Designing a nanobody against a bacterial Type I restriction enzyme R protein N-terminal domain-containing protein

Target sequence: MSEELLQRNLLESPGKIGIWDFYNIGATSVKTLKEYGIIRNVDYGEVEKKKIDGLIVQRKKVIAVIEYKKPSEFRTLSQQEKAIKQEIQVAKKLDSKIIIAT

Starting nanobody, numbered sequentially along the chain: QVQLVESGGRLVQTGGSLRLSCAASGDTFSILIVGWFRQAPGKEREFVAAIFWTVDVSYYADSVAGRFTISRDNAKNTVALQMNSLKPEDTAIYYCAALGQFSPRGKFNYWGQGTQVTVSS

Predicted structure:
């Protein structure tokens, strides 16, 4: 299966956690998420080109954005703060929580 | 490989309380979400509650909201389900499940063997 077809399948058939949709999609831009109707169709500005590893959505409202980190990169408070800073622009624009997965 | 072991299921009276525990072992840093599911005889398995492994974000099925609380203890690699105001309809085998970061469709891919909860009239 090509990477494009696999990505389309994941974007169209998310996992379910009750009524939450879980998109475990890897490196996918906010623009692509908007184009697929997964998040609201509004102008996200510079954030549209940013990529995220996963997200939890309820009726187009982003509950959380997910960033994957190796356990060795997320042990100290300094590493945790760095990971959060890297995602803060995206999380603010999407009005969501940040989840770092190790 | 993640292994999940549930404990705490037993017989309780209507209106009673019970705490289930789920111990995770193995490659636990690959876990994203831990959930509880239940299956009554002759019925399909249904979602009960879920919590993220690394942050305090949880979600509950409407049928248990306000009565059940899911929580985690990172130091012990455990997730608990506190069940209050139990009803006969809560009778089921309760399963702990984990959704790993490598699941290709975002499905829960690790499951425990289950623990029986029976709520008597």
């Amino acid at each position: 299966m090509s990477e494009e077809l696999l990505q389309r399948n994941l974007l169209e058939s998310p996992g379910k956690i009750g009524i939450w949709d879980f998109y475990n999609i890897g490196a996918t831009s906010v623009k692509t998420l908007k184009e697929y109707g997964i998040i609201r169709n509004v102008d996200y500005g510079e954030v549209e080109k940013k990529k995220i590893d996963g997200l939890i959505v309820q009726r187009k409202k982003v509950i959380a954005v997910i960033e994957y980190k190796k356990p060795s990169e997320f042990r100290t408070l300094s590493q945790q703060e760095k990971a959060i800073k890297q995602e803060i622009q995206v999380a603010k624009k999407l009005d969501s929580k940040i989840i770092i997965a190790t | 490989q993640v292994q999940l072991v549930e404990s705490g299921g037993r017989l309780v009276q209507t209106g009673g309380s019970l705490r289930l525990s789920c111990a995770a072992s193995g490659d636990t840093f690959s876990i994203l979400i831990v959930g509880w599911f239940r299956q009554a005889p002759g019925k399909e398995r249904e979602f009960v509650a879920a919590i993220f492994w690394t942050v305090d974000v949880s979600y509950y099925a409407d049928s248990v909201a306000g009565r059940f609380t899911i929580s985690r203890d990172n130091a012990k690699n455990t997730v608990a389900l506190q069940m209050n105001s139990l009803k006969p309809e809560d009778t089921a085998i309760y399963y702990c499940a984990a959704l790993g970061q490598f699941s290709p469709r975002g499905k829960f891919n690790y499951w425990g063997q289950g623990t029986q909860v029976t709520v008597s009239s």

Every structure described here, and every gain, loss or tie, is a computed estimate rather than a measurement.

Variant 1. Is predicted binding enhanced by p.Thr54Ile, p.Ser58Gly and p.Arg105Tyr together? Result: No, diminished. The starting design remains the working design. In it, the nanobody's CDR2 residue Thr54 hydrogen-bonds to the backbone of target Ile100, and Ser58 only grazes target Trp20. Arg105, in CDR3, lies against target Leu10 and hydrogen-bonds with Ser13 and Gly15. The variant cannot be placed reliably, so its contacts are unknown.

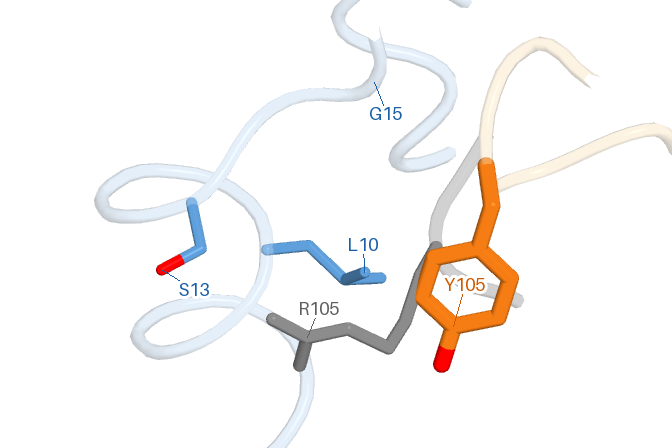
The p.Arg105Tyr swap near target Leu10, Ser13 and Gly15, with the old side chain gray, the new one orange and target residues blue. In every panel, a dashed line is a polar contact in that particular model; the discussion ignores those that don't recur across predictions.

Variant 2. Would p.Thr54Ile alone be a step backward? Result: Yes, predicted binding worsens. Again no dependable binding position emerges. Isoleucine lacks the hydroxyl that bonds to the backbone of target Ile100 and is bulkier, either of which may matter in this starting design.

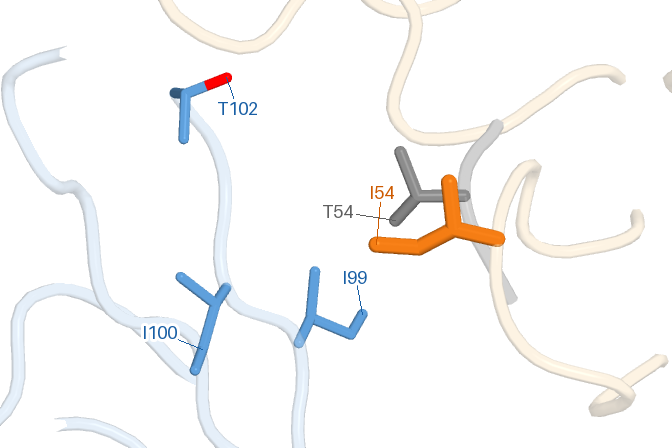
The p.Thr54Ile swap beside target Ile99, Ile100 and Thr102.

Variant 3. Are p.Leu32Tyr, p.Ala50Phe and p.Gln101Leu likely to harm binding? Result: Yes, the prediction is harm. In the working design, Leu32 of CDR1 nestles against target Phe22, Tyr68 and Ala101, while Ala50 of CDR2 skims target Ile17. Gln101 of CDR3 rests on target Tyr68 and bonds through its backbone to Asn24. Two new aromatic rings could crowd the interface, but the variant's placement is too uncertain to tell.

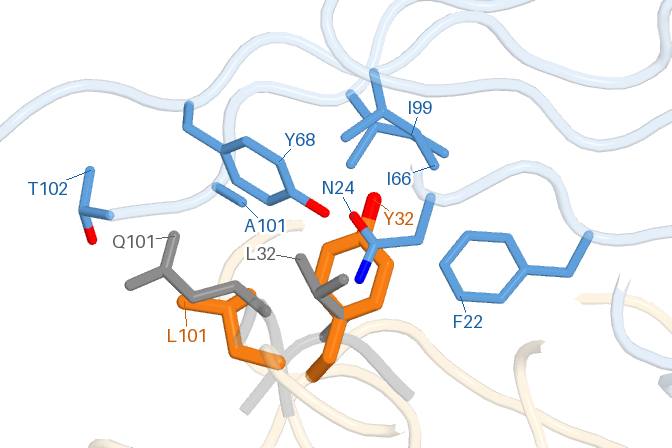
The p.Leu32Tyr and p.Gln101Leu swaps among target residues including Phe22, Asn24 and Tyr68.

Variant 4. Is predicted binding enhanced by p.Gln101Lys? Result: No, essentially unaltered. Lysine gives up glutamine's contacts for a backbone hydrogen bond to target Tyr68, and it touches target Thr102 and bonds to that residue's backbone. The trade appears even, and the working design stays.

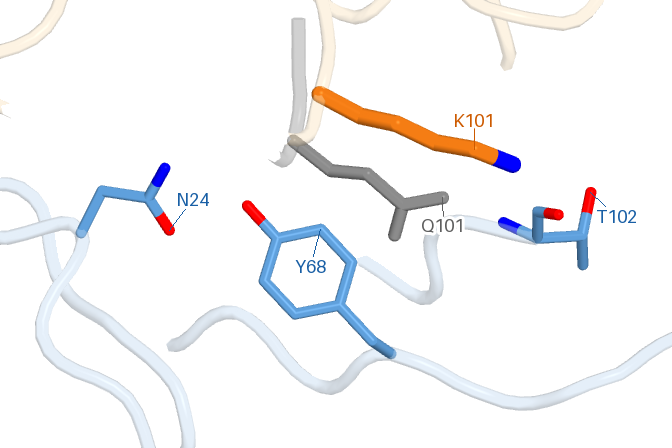
The p.Gln101Lys swap with target Asn24, Tyr68 and Thr102.

Variant 5. Would p.Phe29Gly, p.Phe52Leu and p.Gln101Lys together be a step backward? Result: No, a predicted step forward. All three are carried into the new working design. In CDR1, Phe29 only brushes target Thr102, whereas Gly29 forms a backbone-to-backbone hydrogen bond with it. In CDR2, Leu52 keeps phenylalanine's hydrophobic contacts with target Trp20 and Ile99 but loses Ile56, which the nanobody's Ile33 picks up. Lys101 holds target Asn24 and Tyr68 and adds Thr102. Since lysine alone is neutral, the gain probably needs one or both of the other swaps.

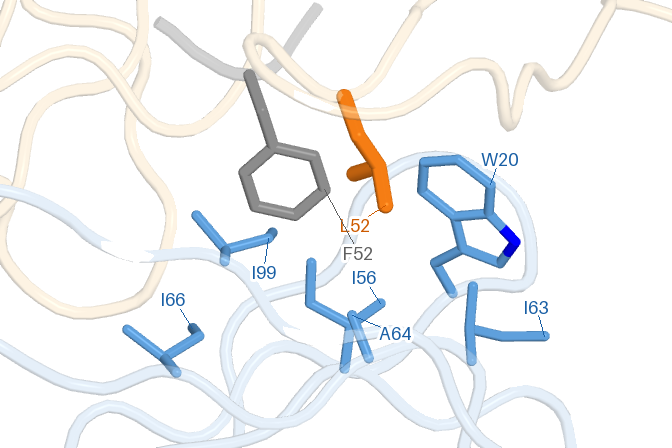
The p.Phe52Leu swap among target residues including Trp20, Ile56 and Ile99.

Variant 6. Are p.Thr54Ser, p.Ser58Asn and p.Leu99Lys likely to harm binding? Result: Yes, a large loss is predicted. Thr54 and Ser58 are by now only lightly engaged, but Leu99 of CDR3 sits against target Ile17 and Phe22. A charge on that oily surface is a plausible cause, though it is not tested alone and the variant has no trustworthy placement.

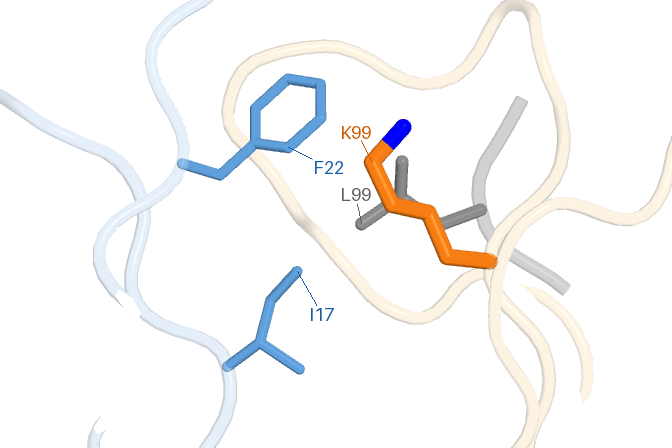
The p.Leu99Lys swap next to target Ile17 and Phe22.

Variant 7. Is predicted binding enhanced by p.Ala50Gly, p.Leu52Gln and p.Tyr59Phe? Result: No, greatly diminished. These CDR2 positions all lie near target Trp20: Ala50 is at its fringe, Leu52 contacts it and Ile99, and Tyr59 covers the target stretch from Gly18 to Trp20. Polar glutamine may suit this hydrophobic patch poorly, and position 59 loses its hydroxyl. With no convincing model of the complex, the effects cannot be separated.

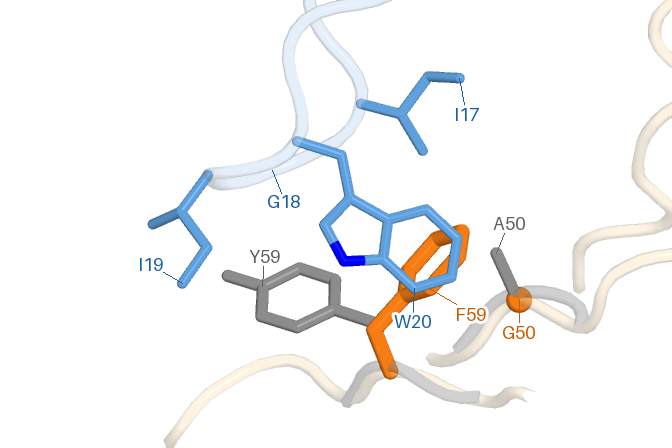
The p.Tyr59Phe and p.Ala50Gly swaps, laid onto the earlier design's pose, beside target Ile17, Gly18, Ile19 and Trp20.

Variant 8. Would p.Gly29Asn, p.Ser103Gly and p.Arg105Leu be a step backward? Result: Yes, predicted binding worsens. Asn29 loses the backbone bond to target Thr102, and Gly103 gives up serine's faint contact with target Phe22 and Asn24. Leu105 leans on target Asn24 but cannot replace arginine's bond to the Ser13 backbone. The lost hydrogen bonds may explain the decline.

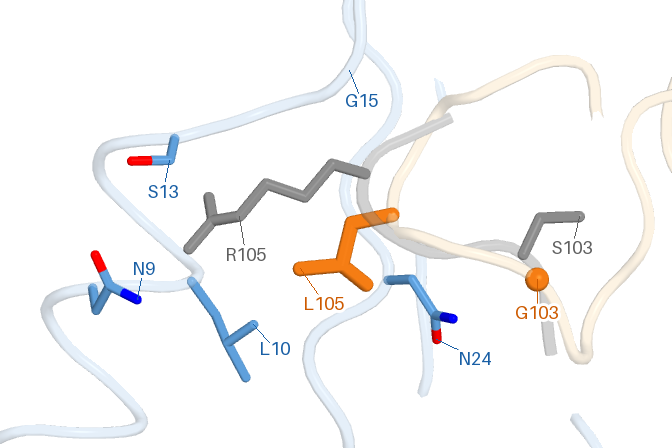
The p.Arg105Leu and p.Ser103Gly swaps near target residues including Ser13, Gly15 and Asn24.

Variant 9. Is p.Leu32Ile likely to harm binding? Result: No, it is predicted to help. The swap joins the working design. Both side chains contact target Phe22, Ile66 and Tyr68, so the local contacts do not explain the gain. Elsewhere, Ile33 regains target Ile17 and Leu52 regains target Ile56, while Lys101 lets go of target Thr102. Isoleucine's branching close to the backbone may help its neighbors settle onto the hydrophobic face.

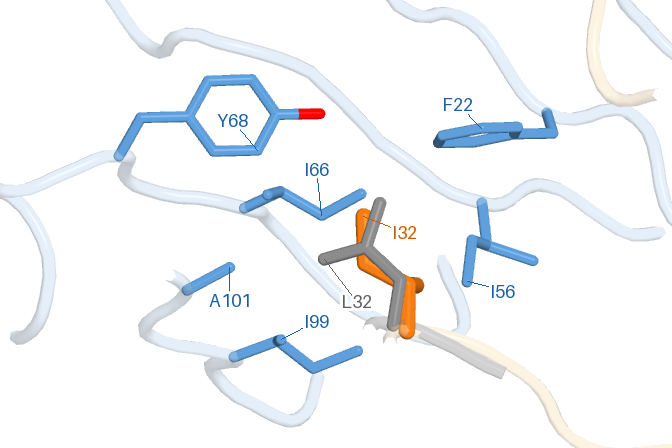
The p.Leu32Ile swap among target residues including Phe22, Ile66 and Tyr68.

Variant 10. Is predicted binding enhanced by p.Thr54Asn, p.Ser58Thr and p.Lys101Arg? Result: No, essentially unaltered. Arg101 keeps lysine's contacts and adds hydrogen bonds to the backbones of target Lys69 and Thr102. Positions 54 and 58 stay peripheral, and Ile33 loses target Ile17. Gains and losses may cancel, and none of the swaps is kept.

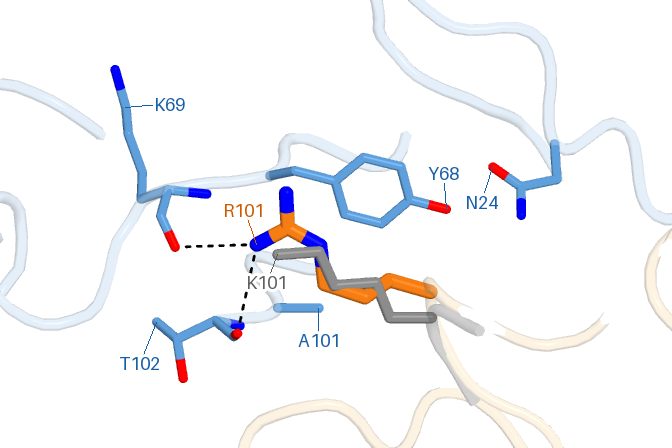
The p.Lys101Arg swap with target Asn24, Tyr68, Lys69, Ala101 and Thr102.

Variant 11. Would p.Ile32Trp, p.Ser58Ile and p.Lys101Met be a step backward? Result: Yes, predicted binding worsens sharply. Trp32 keeps target Ile66 and Tyr68 but exchanges Phe22 for Asn24, and Leu99 loses target Ile17. Ile58 remains marginal, while Met101 retains lysine's contacts without its charge. The large ring at 32 may fit badly, but it is not the only possible cause.

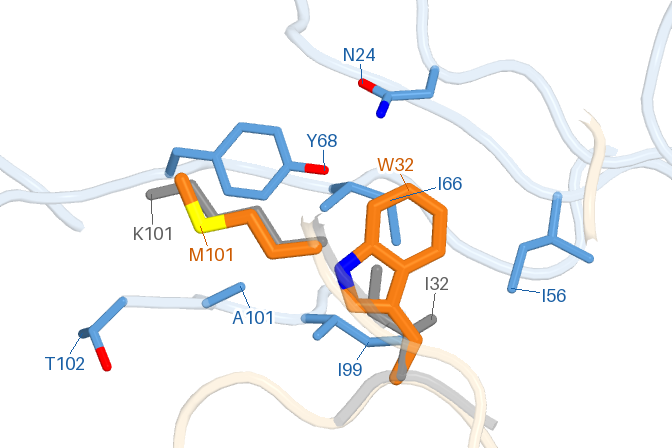
The p.Ile32Trp and p.Lys101Met swaps near target residues including Asn24, Ile66 and Tyr68.

Variant 12. Are p.Ile33Gly, p.Arg105Glu and p.Gly106Ser likely to harm binding? Result: Yes, the prediction is harm. Glycine at 33 in CDR1 abandons the contacts with target Ile17 and Ile56, and Glu105 loses the bond to target Ser13. Ser106 in CDR3, where glycine makes only glancing contact, gains hydrogen bonds to the backbones of target Phe22 and Asn24. These apparently do not make up for the losses.

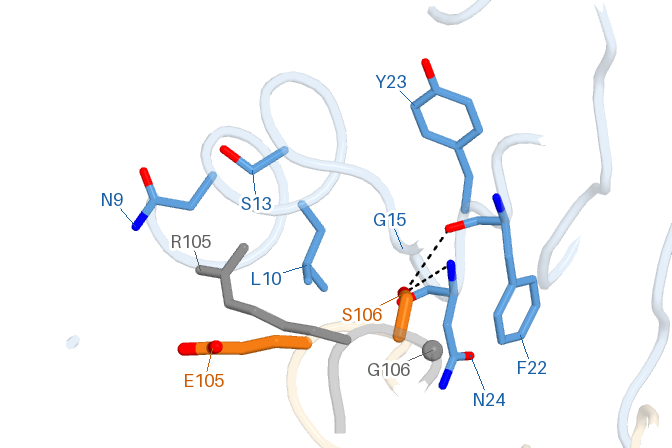
The p.Gly106Ser and p.Arg105Glu swaps near target residues including Ser13, Phe22 and Asn24.

Variant 13. Is predicted binding enhanced by p.Pro104Arg? Result: No, diminished. Neither side chain at this CDR3 position stays in touch with the target, so the effect is presumably indirect. Proline restricts the backbone and may hold the loop in a useful shape. Without it, Ile33 and Leu99 both lose target Ile17, although other contacts form.

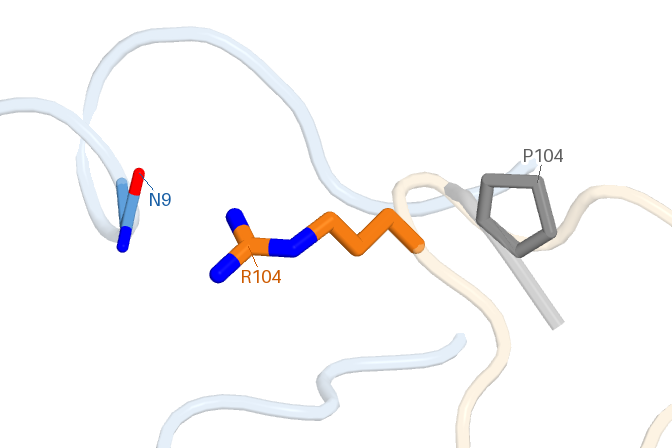
The p.Pro104Arg swap with target Asn9.

Variant 14. Would p.Ile33Leu be a step backward? Result: Yes, predicted binding worsens. Isoleucine spans target Ile17 and Ile56, but leucine reaches only Ile17. Leu52 also slips off target Ile56, while Lys101 regains target Thr102. The two side chains are equal in size and similarly hydrophobic, so shape probably decides.

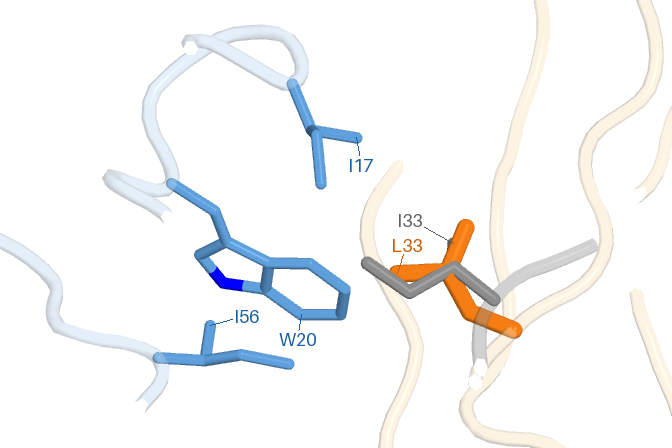
The p.Ile33Leu swap beside target Ile17, Trp20 and Ile56.

Variant 15. Is p.Lys101Arg on its own likely to harm binding? Result: No, it is predicted to help. The swap enters the working design. Arginine keeps target Asn24 and Tyr68, touches Thr102 and bonds to the backbones of Lys69 and Thr102, while Gly29 strengthens its hydrogen bonding with that same threonine. Arginine's broad guanidinium group can plausibly bridge backbone oxygens better than lysine's single amine. The swaps at 54 and 58 may therefore have masked this benefit in variant 10.

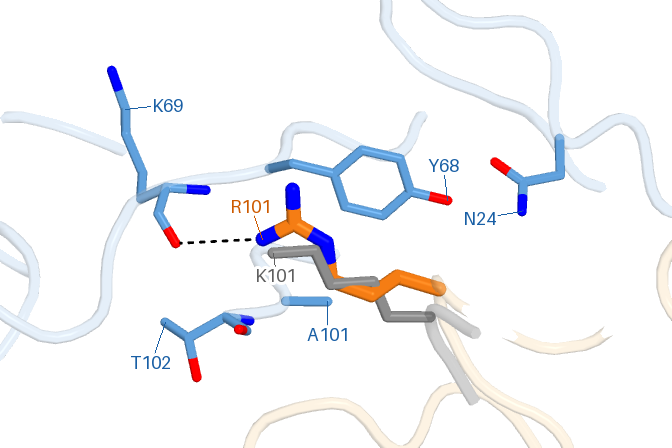
The p.Lys101Arg swap among target Asn24, Tyr68, Lys69, Ala101 and Thr102.

Variant 16. Is predicted binding enhanced by p.Ser58Gly, p.Gly106Ala and p.Phe108Leu? Result: No, diminished. Positions 58 and 106 still only skim the target, and Leu108 in CDR3 meets target Ile17 as phenylalanine does. The direct contacts thus explain little. Amid shifts elsewhere, Leu52 loses target Ile56 and Arg101 loses its bond to target Lys69, which may contribute.

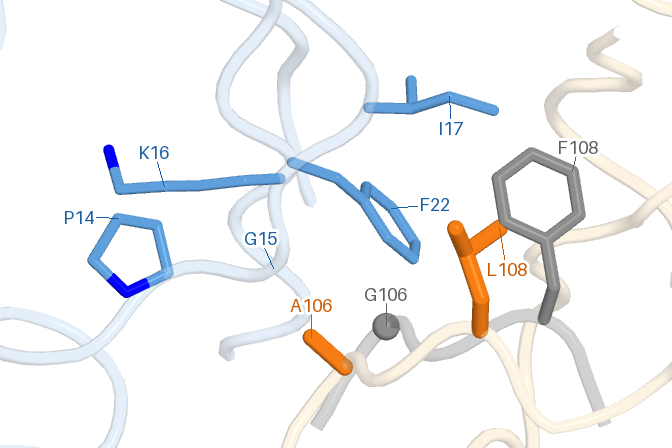
The p.Gly106Ala and p.Phe108Leu swaps near target Pro14, Gly15, Lys16, Ile17 and Phe22.

Variant 17. Would p.Gly29Glu be a step backward? Result: Yes, predicted binding worsens. Glu29 keeps the backbone-to-backbone bond with target Thr102 and bonds to it by the side chain too, in place of glycine's other backbone bond. The contacts do not explain the loss, though glycine's flexibility may suit this close approach.

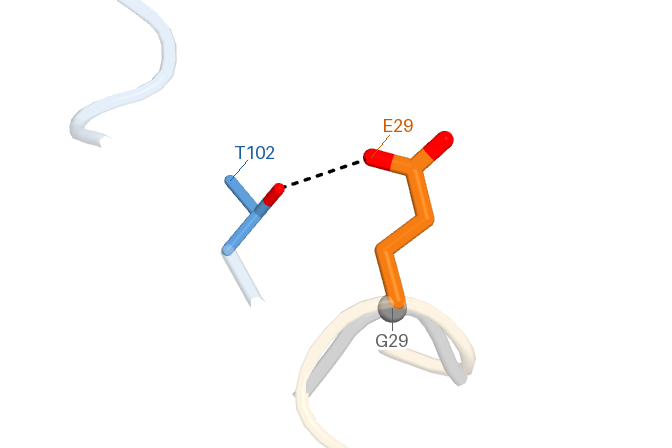
The p.Gly29Glu swap beside target Thr102.

The best design overall is variant 15, carrying p.Phe29Gly, p.Leu32Ile, p.Phe52Leu and p.Gln101Arg. It is predicted to bind far better than the starting nanobody, and its interface is modelled with confidence.

Final sequence: QVQLVESGGRLVQTGGSLRLSCAASGDTGSIIIVGWFRQAPGKEREFVAAILWTVDVSYYADSVAGRFTISRDNAKNTVALQMNSLKPEDTAIYYCAALGRFSPRGKFNYWGQGTQVTVSS

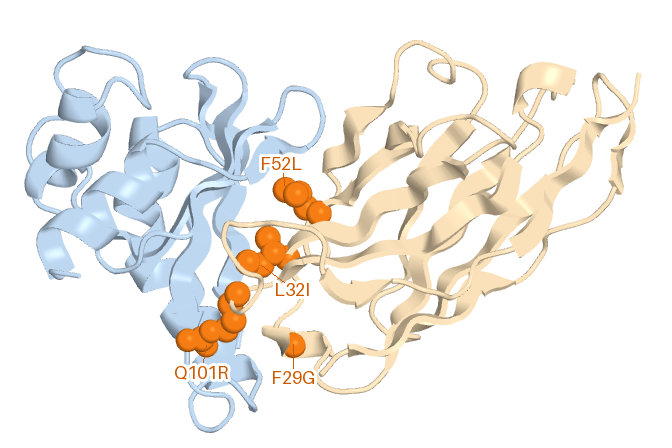
The whole final complex, with the target pale blue, the nanobody pale orange and the side chains that differ from the start as orange spheres.

For this target, the predictions favor well-shaped hydrophobic side chains against its strands. Nanobody Ile32 meets target Phe22, Ile66 and Tyr68, and Ile33 spans target Ile17 and Ile56. Leucine does less well at either position. Leu52 covers target Trp20, Ile56 and Ile99, with Val57 and Tyr59 also on that tryptophan. The nanobody's Phe47, Leu99 and Phe108 gather around target Ile17.

Around this core, the predictions favor hydrogen bonds, many of them to the target's backbone. Nanobody Gly29 approaches target Thr102, Arg101 links target Asn24, Lys69 and Thr102, Tyr59 bonds to target Ile19, and Arg105 reaches target Asn9 and Ser13.

Single swaps argue against replacing the nanobody's Pro104 with arginine, Gly29 with glutamate or, in the starting design, Thr54 with isoleucine. Combined swaps suggest, less firmly, avoiding large aromatic rings at 32, glycine at 33, polar or charged side chains at 52 and 99, and the loss of arginine at 105.